Client: The target is an ECF-subfamily RNA polymerase sigma-70 factor from Actinomycetes. Its helical site mixes aromatic and aliphatic side chains with charged ones. How does a minibinder cover the oily surface while leaving those charges with water or a partner?

The target sequence is: MEESEAWQQALRGDGEAFGHVFDQHSDRVYRHACRLVDSRSDAEDVTAAAFLELWRLRRRVRLVNGSVLPWLLVTASNVARNQRRATRRYRALLDRLPRSPESIQPDDGISEDLLEGLRSLSTPDLHLLCLVVLEGYQVAEAAELLGLSATAARSRLHRARARVREVAHATQVAIEEGS

The starting 66-residue binder is: MEDIRLRILIRMFERAIKRKVRSDDDDVVEELVAVLELLLKFVNKDNAEEVIKVLIRISREFKKRR

A model of the two together, with the target as the first chain:
Amino acid sequence: MEESEAWQQALRGDGEAFGHVFDQHSDRVYRHACRLVDSRSDAEDVTAAAFLELWRLRRRVRLVNGSVLPWLLVTASNVARNQRRATRRYRALLDRLPRSPESIQPDDGISEDLLEGLRSLSTPDLHLLCLVVLEGYQVAEAAELLGLSATAARSRLHRARARVREVAHATQVAIEEGS
Amino acid sequence: MEDIRLRILIRMFERAIKRKVRSDDDDVVEELVAVLELLLKFVNKDNAEEVIKVLIRISREFKKRR
Repeated sequence: MEESEAWQQALRGDGEAFGHVFDQHSDRVYRHACRLVDSRSDAEDVTAAAFLELWRLRRRVRLVNGSVLPWLLVTASNVARNQRRATRRYRALLDRLPRSPESIQPDDGISEDLLEGLRSLSTPDLHLLCLVVLEGYQVAEAAELLGLSATAARSRLHRARARVREVAHATQVAIEEGS
Repeated sequence: MEDIRLRILIRMFERAIKRKVRSDDDDVVEELVAVLELLLKFVNKDNAEEVIKVLIRISREFKKRR
């Protein structure tokens, strides 16, 4: 069964069809969340929140190439960003607690300077970078999902890449483009 | 519990039950039912007791916070 057909069945309230969507994408969304948060526990929660949002908003979700995956990835990025803001607000309190034993080690080649650059982006710019650079979607596909013209998306992506490099350079570390 | 999908589903249940404590709206109930239906796909002879105990504990915790 094609994903678009399974999705249409899920829109009609078919729990088996929603289950197939979860089975198909949960690992990929989880791995994406791991890139954006500090612990596996947080990545699990980000993934859970993204799938609940998919269920809640299912009638308004736009498919890209017949898939809900790009929408899930954007949603997970939003959830992760919101969690990071909450963590920063409690930074002083966290200094009194032991570090999480489930802390995620960078094993995908993304440096801390690059992660800081990503964190500096506006929400639309972060979405563009995640979809295009990290996940490999075409700019036109990302633009359609985000409600931008392809021209606007290319312009924003160019500036977002420059911003990330600028922030990384300010840490006095020369960073080649990471994967 | 080591199955990452089951761990994600239990977190989905936790979030859904948290909403249910605050509301009896049909969409909130529908969401909780959908999560439970999804959990049933992963419940088997080996994990059923552990899963049920976890769901009961979560339900009791949020019921008391009302």

Consultant: The starting design lays its first two helices across the site, meeting target residues such as F22, L52 and W55 and forming salt bridges around them. All structures and outcomes here come from computational prediction, not from laboratory measurement. Each variant is compared with the template, meaning the best design so far.

Client: What does A34V do? In the binder's second helix, A34 rests against target W55.

Consultant: It is predicted to be advantageous and becomes the template. Valine keeps the W55 contact and also reaches target F18, so its extra methyl groups probably fill space between the two aromatic rings.

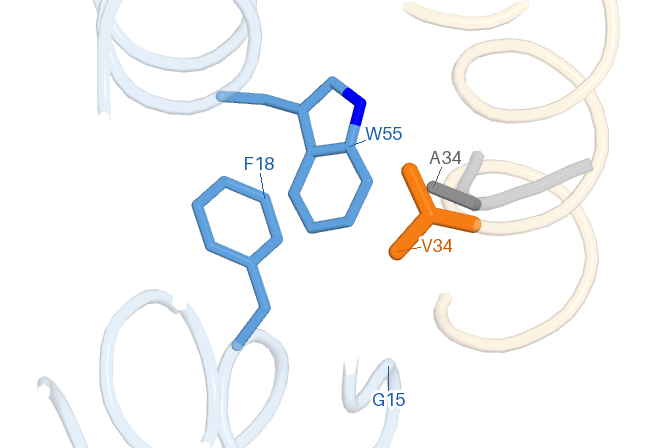
A34V beside target G15, F18 and W55, with the old side chain gray, the new one orange and target residues blue. In every panel, a dashed line is a polar contact in that particular model; the text goes by what most predictions agree on, which may be fewer bonds.

Client: And E37Y? This second-helix glutamate only grazes target G15 and E16.

Consultant: It ranks about level with the template and is not kept. Tyrosine lies more fully against both residues, and the binder shifts on the target. Added contact does not necessarily bring a gain.

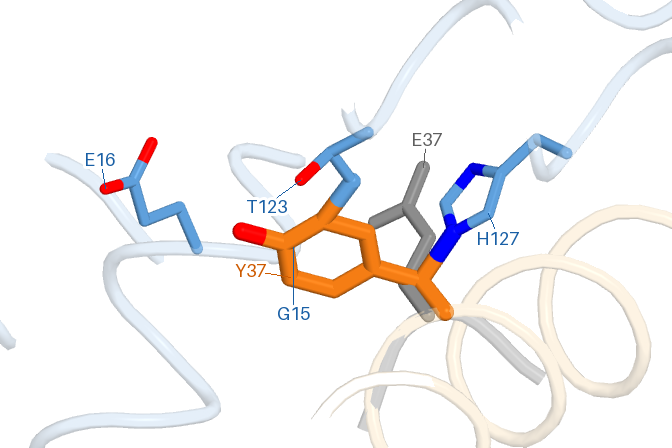
E37Y with target G15, E16, T123 and H127, the old binder overlaid on the new pose.

Client: In the first helix, M12 sits among target F22, A48, F51 and L52. How does M12E fare?

Consultant: It is predicted to be severely damaging, and no reliable binding arrangement emerges. The likely cost is stripping water from a carboxylate to bury it in a nonpolar patch.

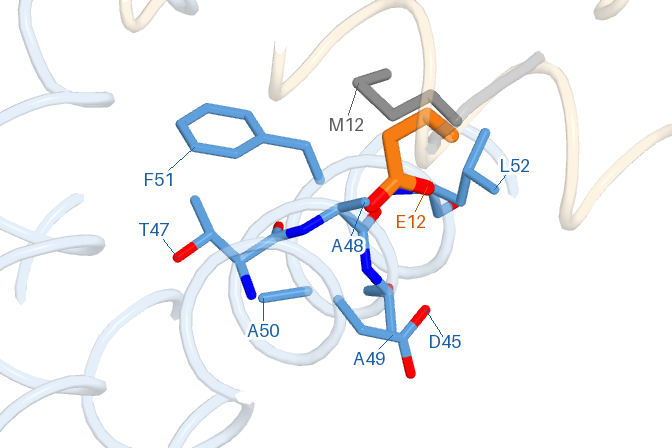
M12E placed on the earlier pose, near target A48, F51 and L52.

Client: What about F42W, where the second helix meets target F22?

Consultant: It scores below the template. Tryptophan only brushes target D23, and binder R5 loses its salt bridge to that residue. The larger ring seems unable to take the phenylalanine's place against F22.

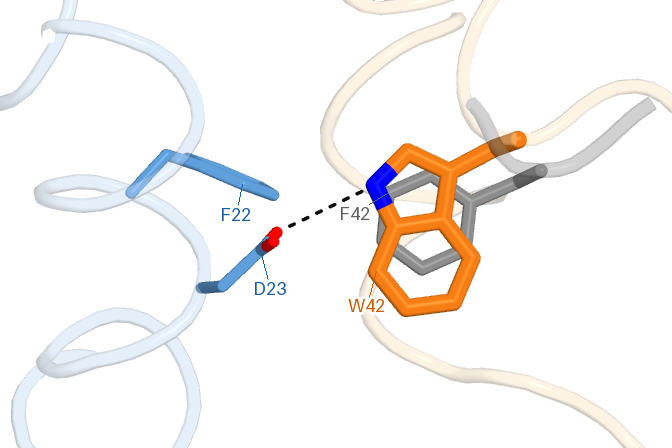
F42W with target F22 and D23.

Client: Binder R5, in the first helix, lies on target F22 as well as pairing with D23. What happens with R5I?

Consultant: Predicted affinity is much lower. Isoleucine hardly reaches target F22 and S26, and binder I4 loses contact with target E44. Arginine probably does two jobs, covering the ring with its long stem and meeting the acid with its tip.

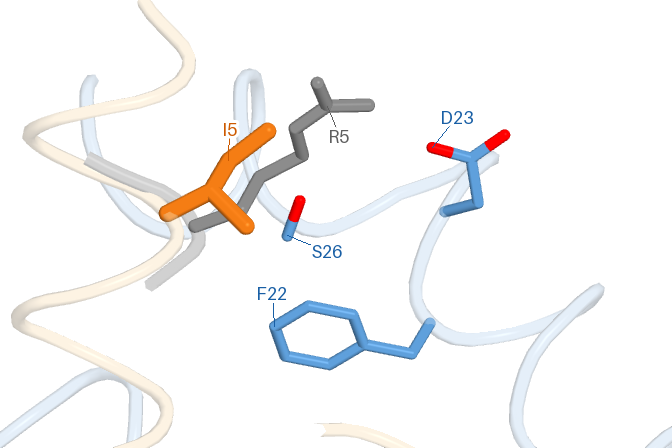
R5I with target F22, D23 and S26.

Client: Further along that helix, A16 makes only glancing contact with target L52. What of A16P?

Consultant: It ranks far lower, and the binder cannot be placed with confidence. Proline lacks the backbone hydrogen needed for a helical hydrogen bond, so it probably distorts the helix that presents the neighboring interface residues.

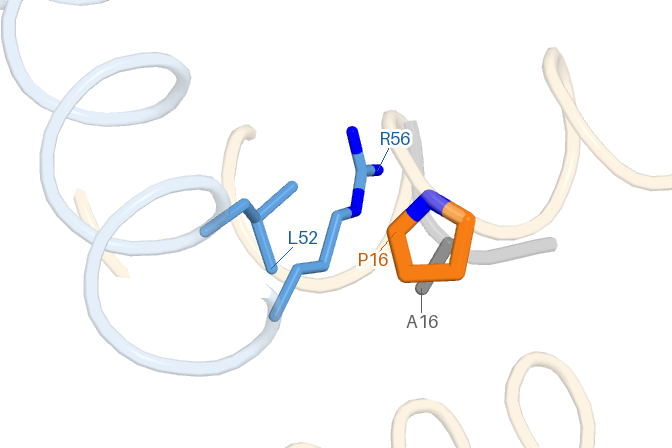
A16P placed on the earlier pose, near target L52 and R56.

Client: How about R15M+L38H? First-helix R15 pairs with target D45 and touches A49 and L52, while second-helix L38 covers target F18, G19 and F22.

Consultant: The pair is predicted to be tolerated, with no real gain, so the template stays. Methionine lies on target D45, A48, A49 and L52, and histidine hydrogen bonds to target D23 and the G19 backbone. In a shifted pose, binder R11 pairs with D45 and V34 reaches target G15, while I4 leaves target E44. Gains and losses may cancel, but neither mutation can be judged alone.

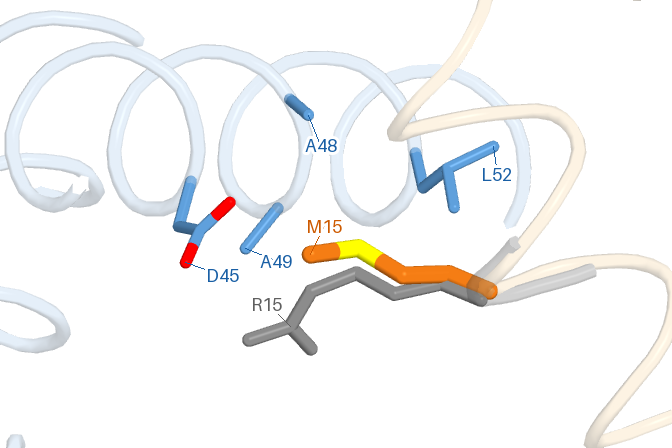
R15M with target D45, A48, A49 and L52.

Client: And I4W+M12L, both in the first helix? I4 touches target Y30 and E44, and M12 occupies the nonpolar patch.

Consultant: This variant scores far below the template. Tryptophan lies against target S26, D27 and Y30, giving up E44, and binder R5 gains a hydrogen bond to S26. Leucine keeps target A48, F51 and L52 but misses F22. The bulkier ring, the shorter leucine or both could be responsible.

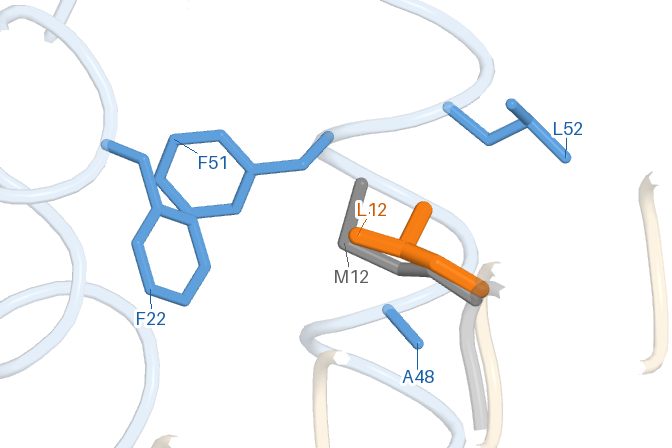
M12L with target F22, A48, F51 and L52.

Client: Second-helix E31 lies along target L52, W55 and R56, forming a salt bridge with the arginine. What does E31D do?

Consultant: It ranks lower. Aspartate keeps the salt bridge and hydrogen bonds to W55, but the L52 contact disappears and binder V34 loses target F18. Glutamate's extra methylene apparently matters even when the charge is preserved.

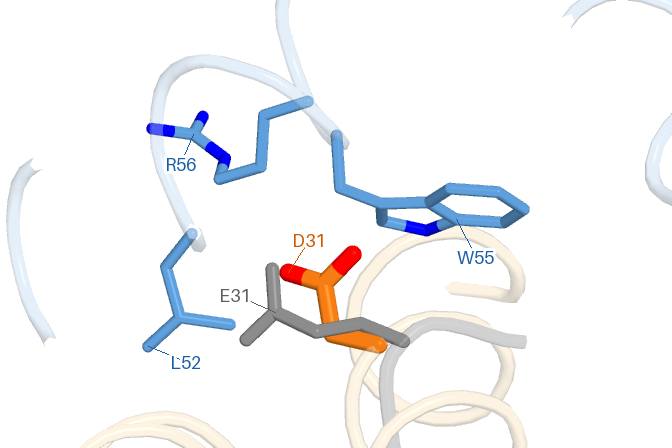
E31D with target L52, W55 and R56.

Client: What about K20Y? This first-helix lysine has no consistent contact with the target.

Consultant: Predicted affinity is higher, and K20Y joins A34V in the template. Tyrosine makes no lasting target contact either, although binder R11 now settles against target S41. The effect may be indirect, and the contacts do not really explain it.

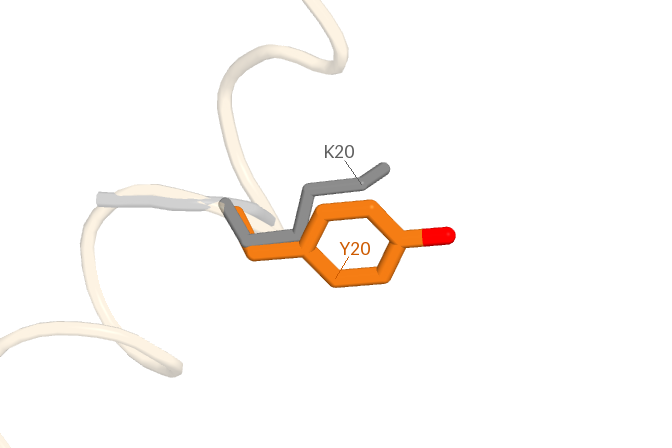
K20Y, with no target residue near enough to be drawn.

Client: Second-helix E30 leans on target W55 and pairs with R58. How does E30K compare?

Consultant: It is predicted to be damaging. Lysine scarcely meets W55, while binder R11 and F42 lose their contacts with target S41 and F22, respectively. Reversing the charge probably turns attraction to R58 into repulsion.

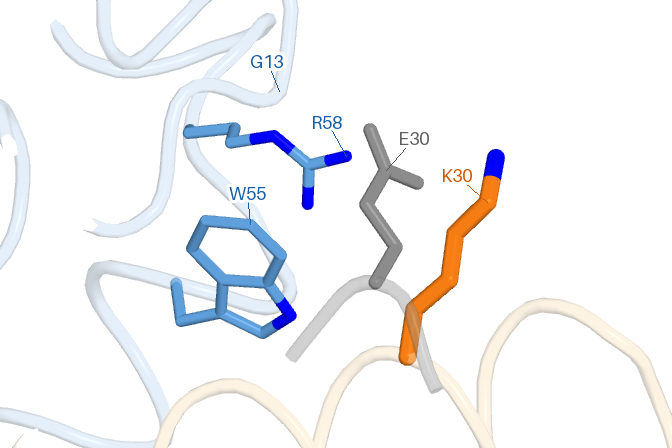
E30K with target G13, W55 and R58.

Client: And L9F, where the first helix touches target F22?

Consultant: It scores below the template. Phenylalanine still meets F22, but binder M12 no longer does, and binder I4 and R11 slip from target E44 and S41. The larger ring may crowd a surface that several side chains share.

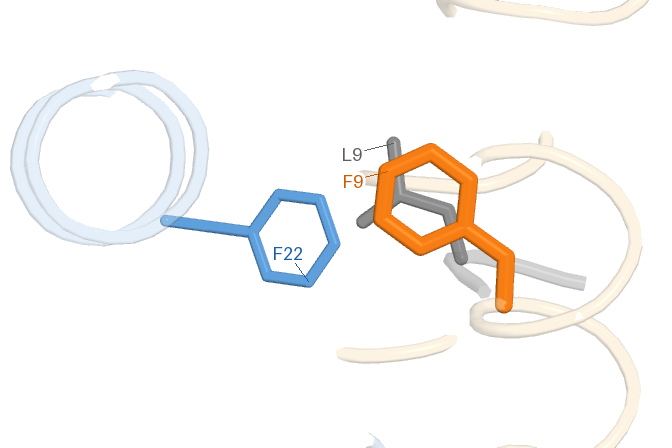
L9F with target F22.

Client: What happens with L38K, at the leucine covering target F18, G19 and F22?

Consultant: It ranks far lower, with no dependable bound pose. Histidine here is tolerated alongside R15M, so the likely trouble is a full charge against the aromatic rings, more than polarity itself.

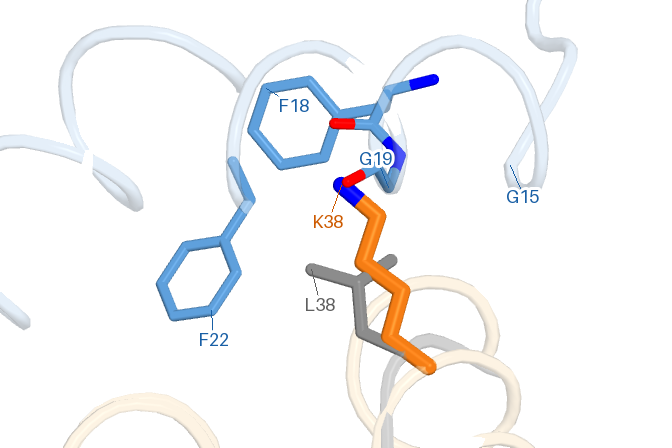
L38K placed on the earlier pose, near target G15, F18, G19 and F22.

Client: And E31W, replacing the glutamate beside target L52, W55 and R56?

Consultant: Predicted affinity is lower. Tryptophan contacts target F18, F51, L52 and W55, but the R56 salt bridge is gone and the binder moves. Binder M1 and R5 gain contacts around target D23 and D27, whereas I4 and R11 lose theirs around S41 and E44. Together with E31D, this suggests that the position suits both glutamate's length and its charge.

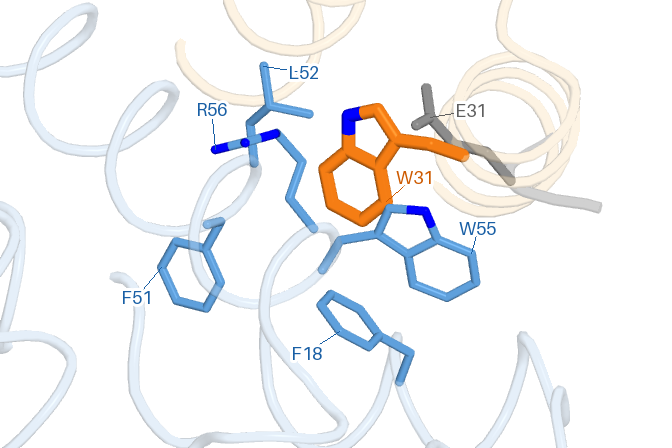
E31W with target F18, F51, L52, W55 and R56.

Client: What about K41M+F62I? Second-helix K41 only skims target G19 and H20 in the template, and third-helix F62 has no regular target contact.

Consultant: The pair ranks higher and is carried forward. Methionine rests on target G19, while isoleucine makes no stable target contact. A nonpolar chain may suit the surface that glycine leaves open, but F62I could act through the binder's fold, so the credit cannot be assigned.

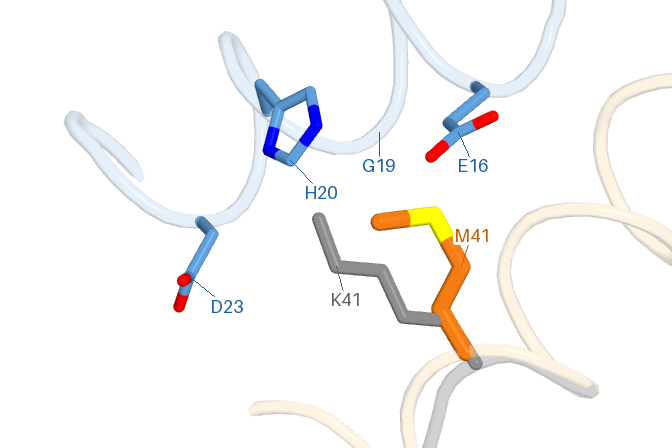
K41M with target E16, G19, H20 and D23.

Client: Which design is best overall?

Consultant: It is K20Y+A34V+K41M+F62I, which ranks far above the start and has a confidently predicted interface.

Its sequence is: MEDIRLRILIRMFERAIKRYVRSDDDDVVEELVVVLELLLMFVNKDNAEEVIKVLIRISREIKKRR

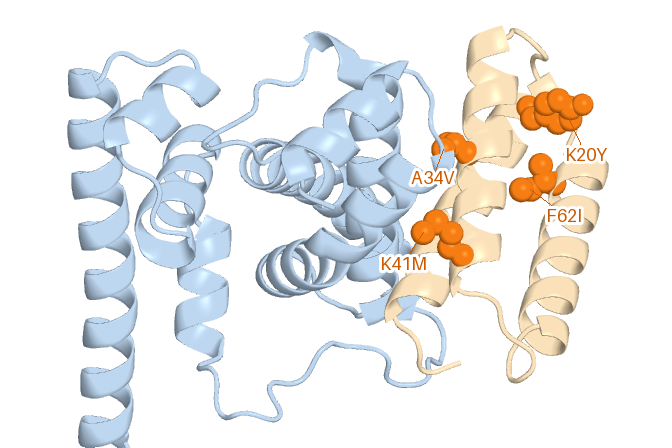
The final complex, with the target pale blue, the binder pale orange and side chains that differ from the start as orange spheres.

Client: So what does this target want from a binder?

Consultant: The predictions favor a closely fitted nonpolar center. Binder I8, L9, M12, L38 and F42 gather around target F22, with the long methionine also reaching A48, F51 and L52, while a small branched residue at binder position 34 spans target F18 and W55. Around that center they favor complementary charges: binder R5 for target D23, R7 and R11 for E44, and glutamates at 30 and 31 for R58 and R56. Binder R15 pairs with target D45 but is replaceable in combination with L38H. K20Y and the K41M+F62I pair are also favored, for less certain reasons.

The predictions disfavor charge at binder positions 12 and 38, proline within the first helix, larger rings at 9, 31 and 42, and shortening or reversing the charged side chains that face target D23, R56 and R58.